# A nanobody against a pectinesterase inhibitor domain

The target is a pectinesterase inhibitor domain-containing protein from Rubroshorea leprosula.

Target sequence: MASCPSFSVVFLATASLLLTGHATARNLEESYDLCQNADFKDLCRNTIQGTNDPNAAVEMSINKLITKTENVKKVDERVSKQPKMSACSSNYDSAINNLKKALESVKQKDKQALMTALSHVVEDYSTCDDMVADGPLKSPLGSSNQDMIQMVSNILALATMIKF

Starting nanobody, numbered sequentially like the target: EVQLVESGGGLVQAGGSLRLFCAASGFPFSDLAMAWLRQAPGKRREWVALIRYDGITYYADSVKDRFTISRDNAKNTVSLQMNSLKPEDTAIYFCARRDLTGGLLWGQGTQVTVSS

Computed backbone of the complex, before any changes:
Amino acid sequence: MASCPSFSVVFLATASLLLTGHATARNLEESYDLCQNADFKDLCRNTIQGTNDPNAAVEMSINKLITKTENVKKVDERVSKQPKMSACSSNYDSAINNLKKALESVKQKDKQALMTALSHVVEDYSTCDDMVADGPLKSPLGSSNQDMIQMVSNILALATMIKF
Amino acid sequence: EVQLVESGGGLVQAGGSLRLFCAASGFPFSDLAMAWLRQAPGKRREWVALIRYDGITYYADSVKDRFTISRDNAKNTVSLQMNSLKPEDTAIYFCARRDLTGGLLWGQGTQVTVSS
């Protein structure tokens, strides 16, 4: 029967290294956790993929959201071939325009313009979501609208961490 | 602190008019949509009217052409002019603002009662 104390000593040393590594990793995560103020933290972390710079995180997130909105707009156009059912195309166009304004505001170091543009994006998606929720069809766009609303909510939180 | 304070509700005869008023504070009012919701006895809360940050307005079909939403960004106020009131318009009316997670936050509401 192998001695448990020998394996226990190895496990204790491993546990001590794990505790030390855990404390160090936790301290580094707290130092670089750009998603700490986000309401949708898992989504935020997946979107920024470990980026430590709040400017880069915001720009990356805006660009991902522009691409997603373009793709969702294409889906909207396919499923909403009946004109009375599509309420979202102009809202998605407005959201893309406001996201481009937000991106420019980061480049121009204008925090107020950034926050205003992002607030407008929240509304662009939310108006669309409100209109389709009461429609005769439960659109597959409803899940996509909620994802995009959560993404821009997270970008707003990331933007508060920028020091201009 | 966010505050939404509704006023202007009351009892009115069918065919009459009322103007609801909402004073808002504690948030960037001009950047957010404002709305009126209503809840009739035994019914779910429903959209009545919405005015976006850019001034575009939306109305429920049941109130279209009778109700007008407006906002004054300098005074942080939103109003609802209600004309040609019907008994079916009887409800508690709530002023609401867009939450930055996409939801709505509403006030305590004001009672509107339309008698036959």

All structures and binding outcomes here are computed predictions, with nothing measured in an assay.

## The CDR loops and the target's acidic residues

Is the binder stronger with D31→Y, R52→K and Y53→N? No, it is predicted to be far weaker than the parent (the best design so far), and no reliable pose emerges. In the parent, D31 hydrogen-bonds to target T116, R52 forms a salt bridge with target D124, and Y53 hydrogen-bonds to target S94, N98 and D124. Asparagine probably lacks tyrosine's reach, but any of the edits could contribute.

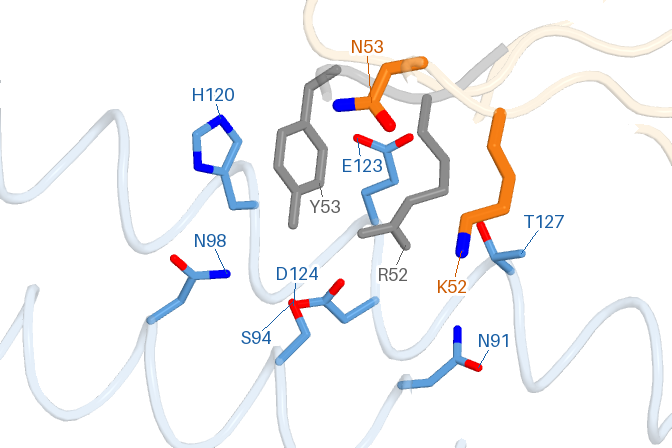
R52→K and Y53→N near target S94, N98 and D124, with old side chains gray, new ones orange and target residues blue. Throughout, dashed lines are the polar contacts of just the one model drawn; the text follows the consensus of the predictions, so the two can differ.

Would A33→K, Y58→H and R98→A strengthen the binder's grip? No, the modelled grip is much weaker, with no dependable pose. Alanine cannot make R98's salt bridges to target E123 and D130. Lysine may also crowd the spot where A33 rests against target E123, and histidine alters the ring lying on target T127 and M131.

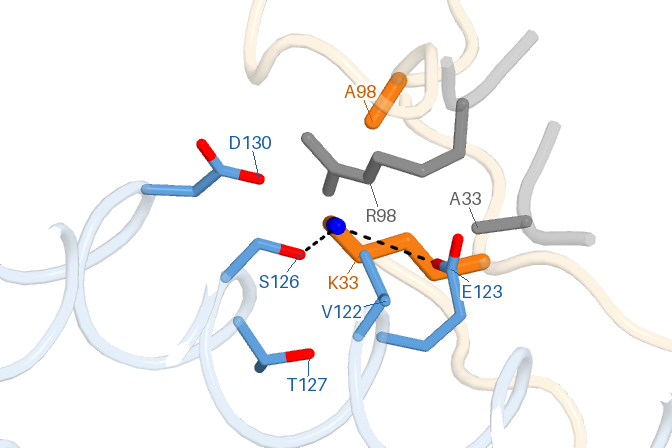
A33→K and R98→A near target E123, S126 and D130.

Does the variant with A33→I, Y53→K and T101→A hold on as well as before? No, it is expected to hold far less well, and its position is uncertain. T101 only grazes the target, so the likelier causes are added bulk beside target E123 and the loss of Y53's ring and hydroxyl.

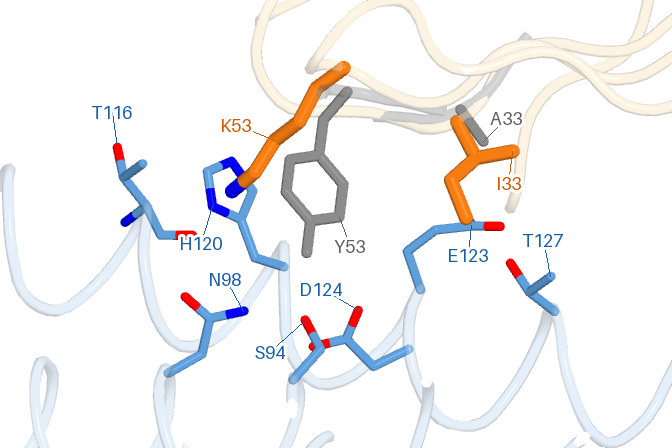
Y53→K and A33→I, laid onto the parent's pose, near target H120, E123 and D124.

Do L50→V, Y53→D and T101→D make a stronger binder? No, predicted binding drops sharply, without a trustworthy pose. L50 and T101 make only glancing contacts in the parent. Aspartate at 53 would put a negative charge near target E123 and D124, a plausible source of repulsion.

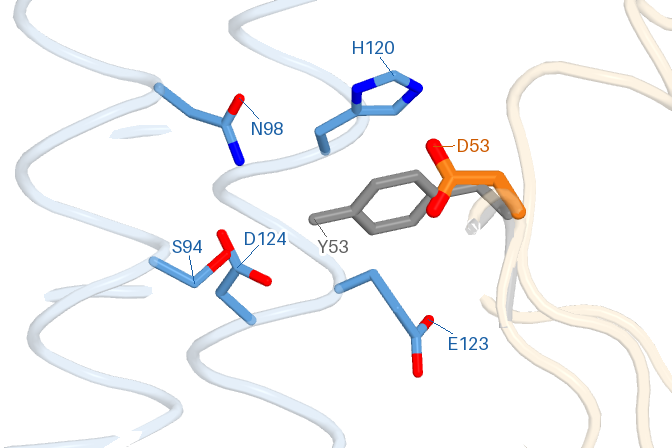
Y53→D, laid onto the parent's pose, near target S94, N98, E123 and D124.

Would L50→W, Y58→V and R98→L tighten the grip? No, the computed grip is far looser, and the binder finds no convincing placement. Leucine cannot pair with target E123 and D130 as R98 does. Valine removes a ring from target T127 and M131, and tryptophan may be too large for position 50.

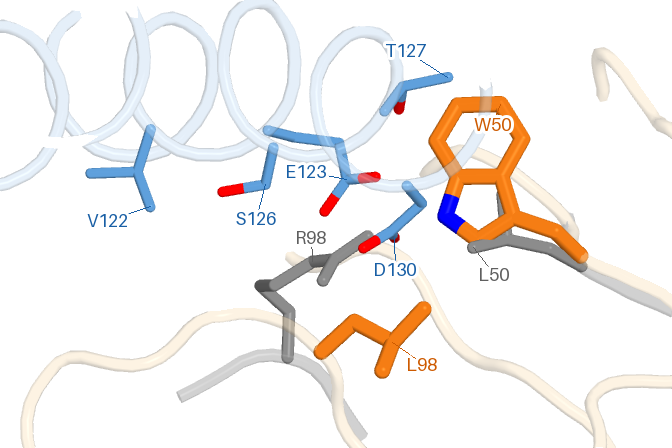
R98→L and L50→W, laid onto the parent's pose, near target E123, T127 and D130.

## CDR1, CDR2 and the end of CDR3

Does the D31→N variant still hold the target as well? No, it is predicted to hold less well. Asparagine keeps the hydrogen bond to target T116 but no longer nestles against that residue. The lost packing may matter, though so small a shift is an incomplete explanation.

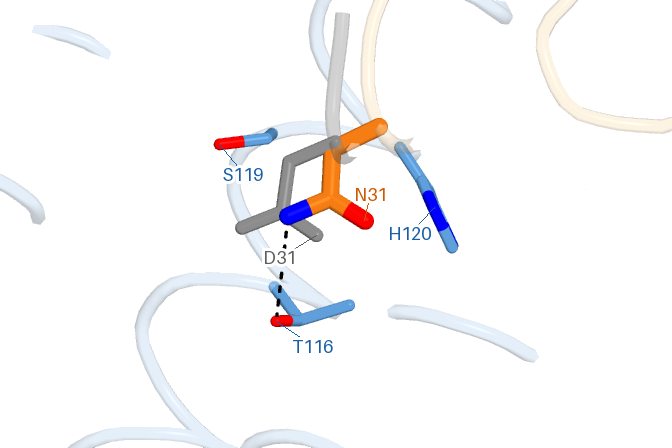
D31→N near target T116, S119 and H120.

Is the variant with R52→K and D99→R a stronger binder? No, it is modelled as weaker. Lysine keeps the salt bridge to target D124 and hydrogen-bonds to target N91 instead of T127, but stops packing against target E123. R99 finds no lasting partner. Elsewhere, binder Y58 gains contacts with target A87 and N91 while binder D31 lets go of target T116, so the cause is hard to locate.

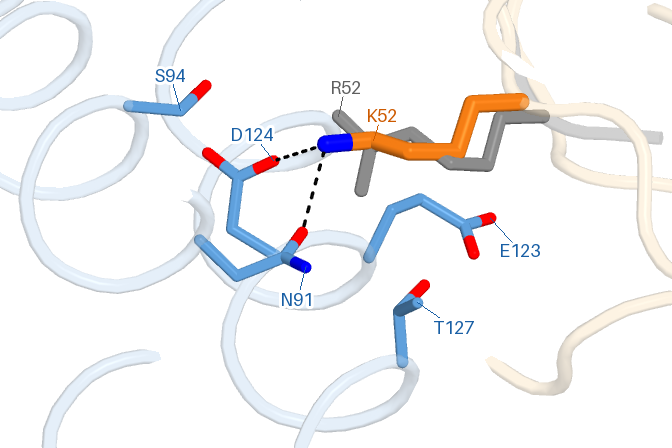
R52→K near target N91, E123, D124 and T127.

Would L104→W strengthen the hold? Yes, predicted binding improves, and this variant becomes the parent. Leucine has no persistent contact with the target, and tryptophan only brushes target D130. That hardly explains the gain, although the larger ring might help brace CDR3.

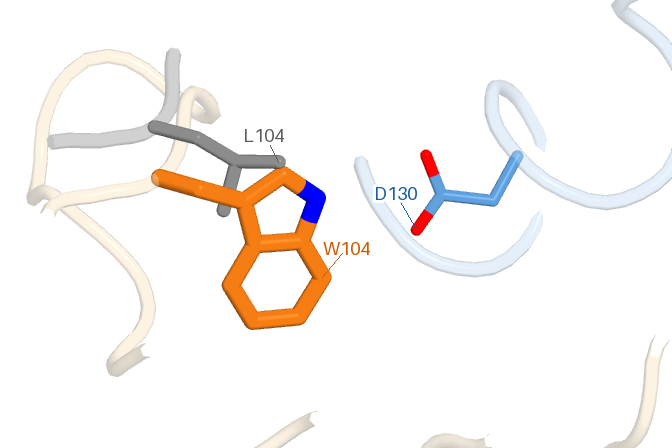
L104→W near target D130.

With R52→K, I56→T and D99→R, does the binder hold on as well as before? Yes, and even better in the prediction, so all three edits are carried forward. K52 keeps this parent's salt bridge to target D124 and hydrogen bond to target N91, trading a hydrogen bond to target T127 for packing on E123. Binder Y58 also bonds to target N91. T56 has no stable target contact, and R99 merely skims target V122.

Two of these edits fare worse in the earlier round, so context seems to matter. The difference could come from T56, W104 or both.

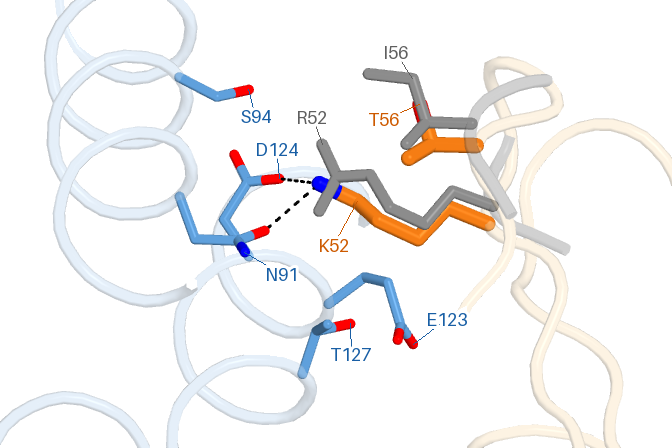
R52→K and I56→T, shown with target N91, E123, D124 and T127.

## CDR2 and the middle of CDR3

Is the binder stronger with Y53→R, R98→L and L100→F? No, it is expected to be much weaker, with no credible pose. This round replaces Y53's hydrogen-bonding hydroxyl, R98's charge beside target E123 and D130, and L100's fit against target S119 and L156. Their separate costs cannot be told apart.

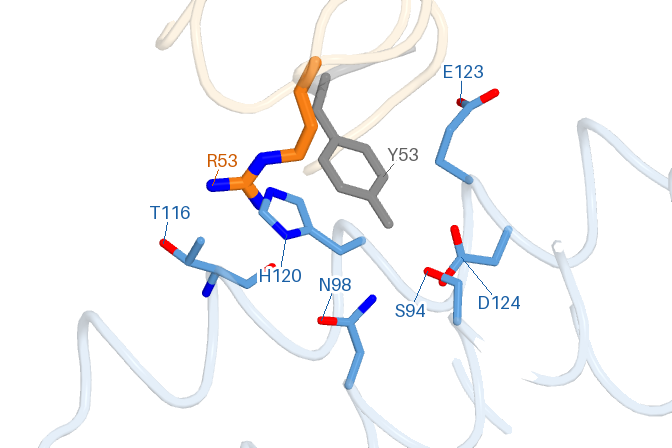
Y53→R, laid onto the parent's pose, near target S94, N98, H120 and D124.

Would Y58→S, L100→Y and G102→I improve the grip? No, they weaken the modelled grip greatly. Serine loses Y58's hydrogen bond to target N91 and its packing on target T127 and M131. Y100 keeps target L156 but leaves S119, while I102 reaches target Q146. Binder W47 also stops packing on target D130 and M131, so the new contacts seem poor compensation.

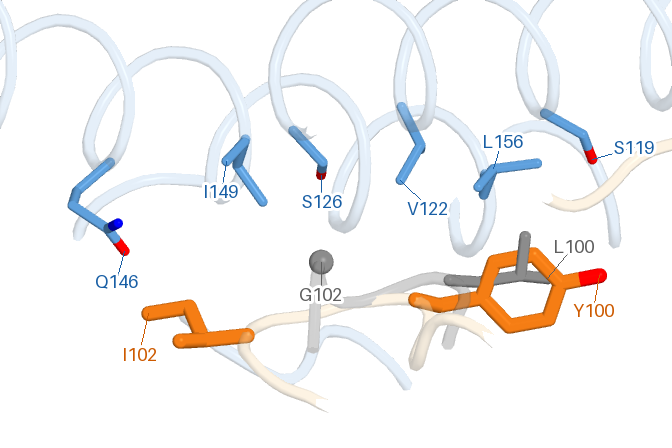
L100→Y and G102→I near target S119, Q146 and L156.

Does the Y53→K variant hold on as well as the parent? No, it is predicted to hold far less well, and no clear pose remains. This lone edit shows that a positive charge near target E123 and D124 is not enough. Tyrosine probably suits the site because its ring lies against target H120 and E123 while its hydroxyl reaches target S94, N98 and D124.

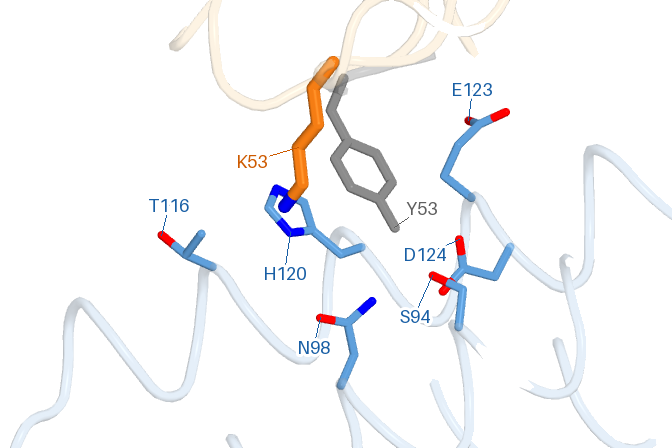
Y53→K, laid onto the parent's pose, near target S94, N98, H120 and D124.

Is the variant with L50→I and T101→D a stronger binder? Yes, computed binding is stronger, and both edits join the parent. Position 50 shifts its packing from target T127 to D130, while D101 only grazes target I149. The backbone of binder D31 gains a hydrogen bond to target H120, and binder L100 comes off target L156. The binder may be seated a little better, but neither edit can be credited alone.

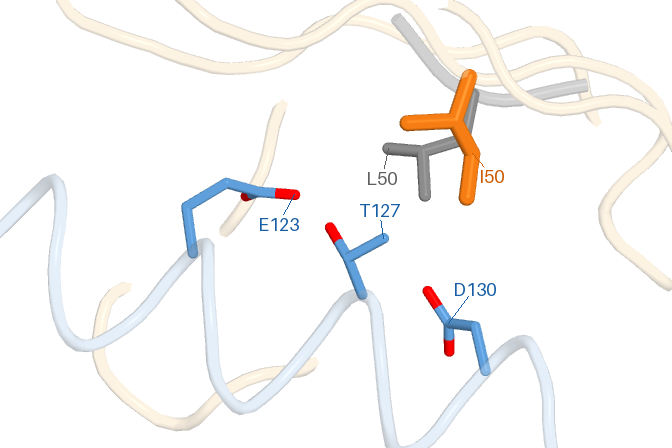
L50→I near target E123, T127 and D130.

## The tyrosines and the edges of the interface

Would A33→S, Y53→F and D101→S strengthen the grip? No, the predicted grip weakens greatly. S33 gains hydrogen bonds to target E123, and S101 stays marginal. F53 still rests on target H120 and E123 but, lacking a hydroxyl, loses the bonds to target S94, N98 and D124. That is the likeliest cause, and it suggests the ring alone is insufficient.

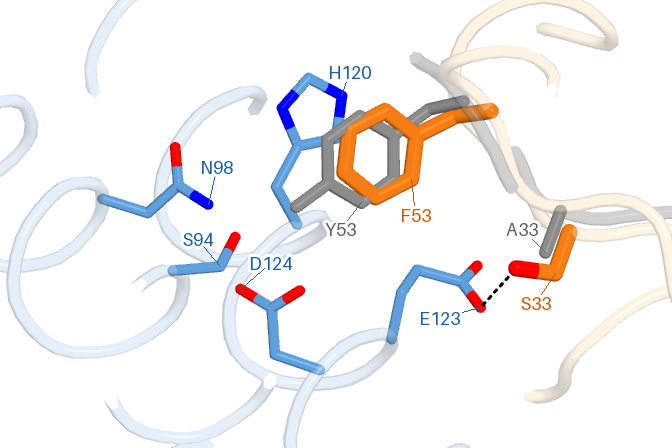
Y53→F and A33→S near target S94, N98, E123 and D124.

Does the G102→T variant hold on as well as before? No, it is expected to hold much less well. Glycine lies lightly against target V122 and S126, whereas threonine packs on target I149. Binder L100 moves from target S119 to V122, D31 loses its bond to target H120, and A33 comes off target E123. A branched side chain here may disturb the loop and shift the whole binder.

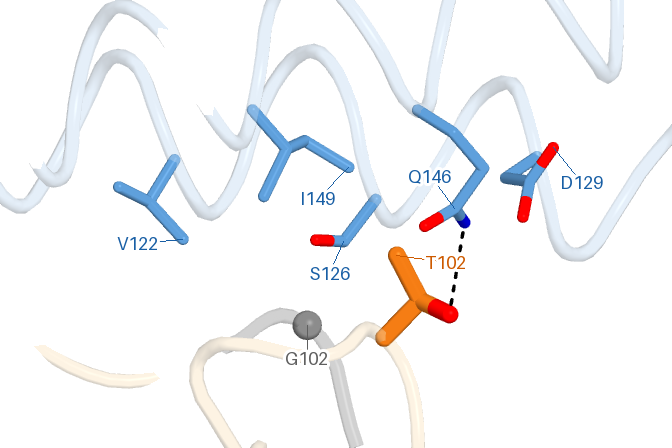
G102→T near target V122, S126 and I149.

Do Y58→F and R98→K make a stronger binder? No, the model predicts a far weaker one. F58 keeps its packing on target A87, T127 and M131 but cannot hydrogen-bond to target N91. K98 retains the salt bridge to target D130 and loses the one to E123, perhaps because lysine lacks arginine's broad charged tip. Binder Y53 also loses its bond to target D124. New hydrogen bonds from K98 to target S126 and from W104 to target D130 apparently do not make up for this.

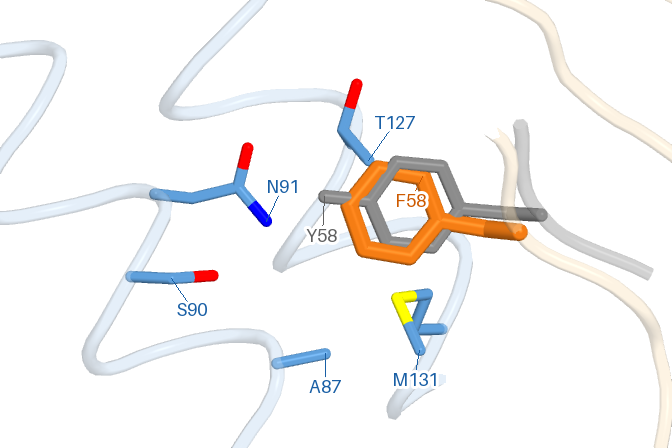
Y58→F near target A87, N91, T127 and M131.

Would L100→S firm up the grip? No, it weakens the computed grip. Leucine packs against target S119, while serine only brushes target V122, S153 and L156. Binder D31 also loses its backbone bond to target H120. A small polar side chain probably leaves this partly hydrophobic patch underfilled.

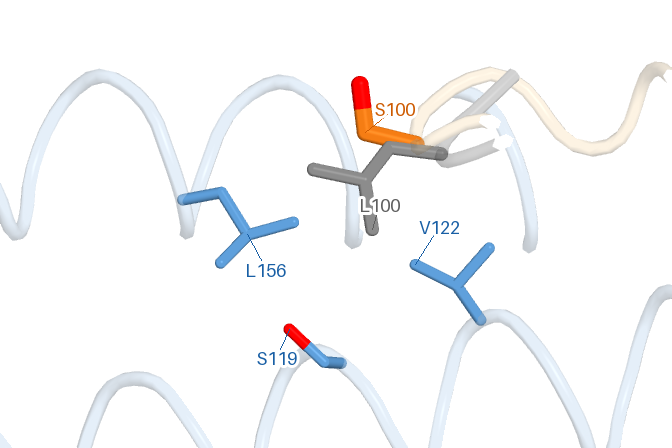
L100→S near target S119, V122 and L156.

Does the D31→S variant still hold on as well? Yes, about as well in the prediction, and the parent stays unchanged. Position 31 now bonds to target H120 through its backbone, which serine does too. That may be why this edit is tolerated, whereas asparagine is tried in an earlier parent that leans on target T116.

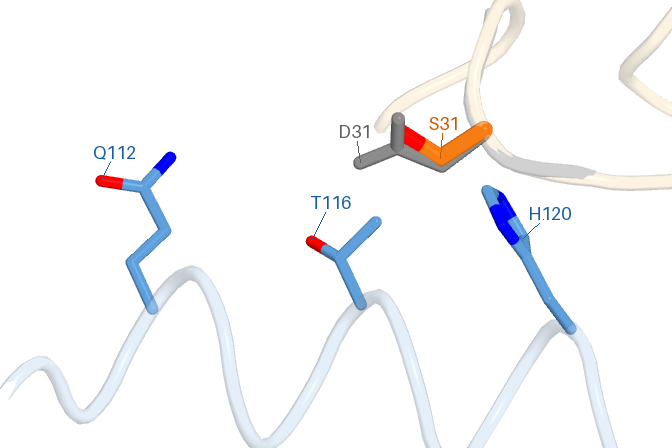
D31→S near target Q112, T116 and H120.

## The whole interface

The best design carries L50→I, R52→K, I56→T, D99→R, T101→D and L104→W. It is predicted to bind far better than the starting nanobody, with a confidently modelled interface.

Final sequence: EVQLVESGGGLVQAGGSLRLFCAASGFPFSDLAMAWLRQAPGKRREWVAIIKYDGTTYYADSVKDRFTISRDNAKNTVSLQMNSLKPEDTAIYFCARRRLDGGWLWGQGTQVTVSS

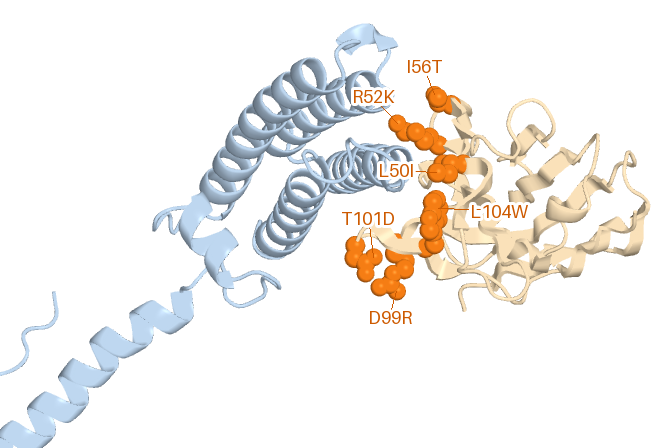
The final complex, with the target pale blue, the binder pale orange and the side chains that differ from the start as orange spheres.

The predictions favor a binder that meets the target's acidic helical face with well-placed positive charges: arginine at 98 for target E123 and D130, and lysine or arginine at 52 for target D124. They favor tyrosine at 53, reaching target S94, N98 and D124, and at 58, bonding to target N91 while covering A87, T127 and M131. The evidence for Y58 and R98 comes only from combined edits.

Around this core, the preferred binder keeps W47 against target D130 and M131, a small A33 against target E123, leucine at 100 and glycine at 102. Position 31 accepts aspartate or serine. The predicted gains come in rounds that edit lightly contacting or noncontacting positions and preserve the central salt bridges. The predictions argue against replacing Y53, removing either tyrosine's hydroxyl, shortening R98 or L100, and putting a branched side chain at 102.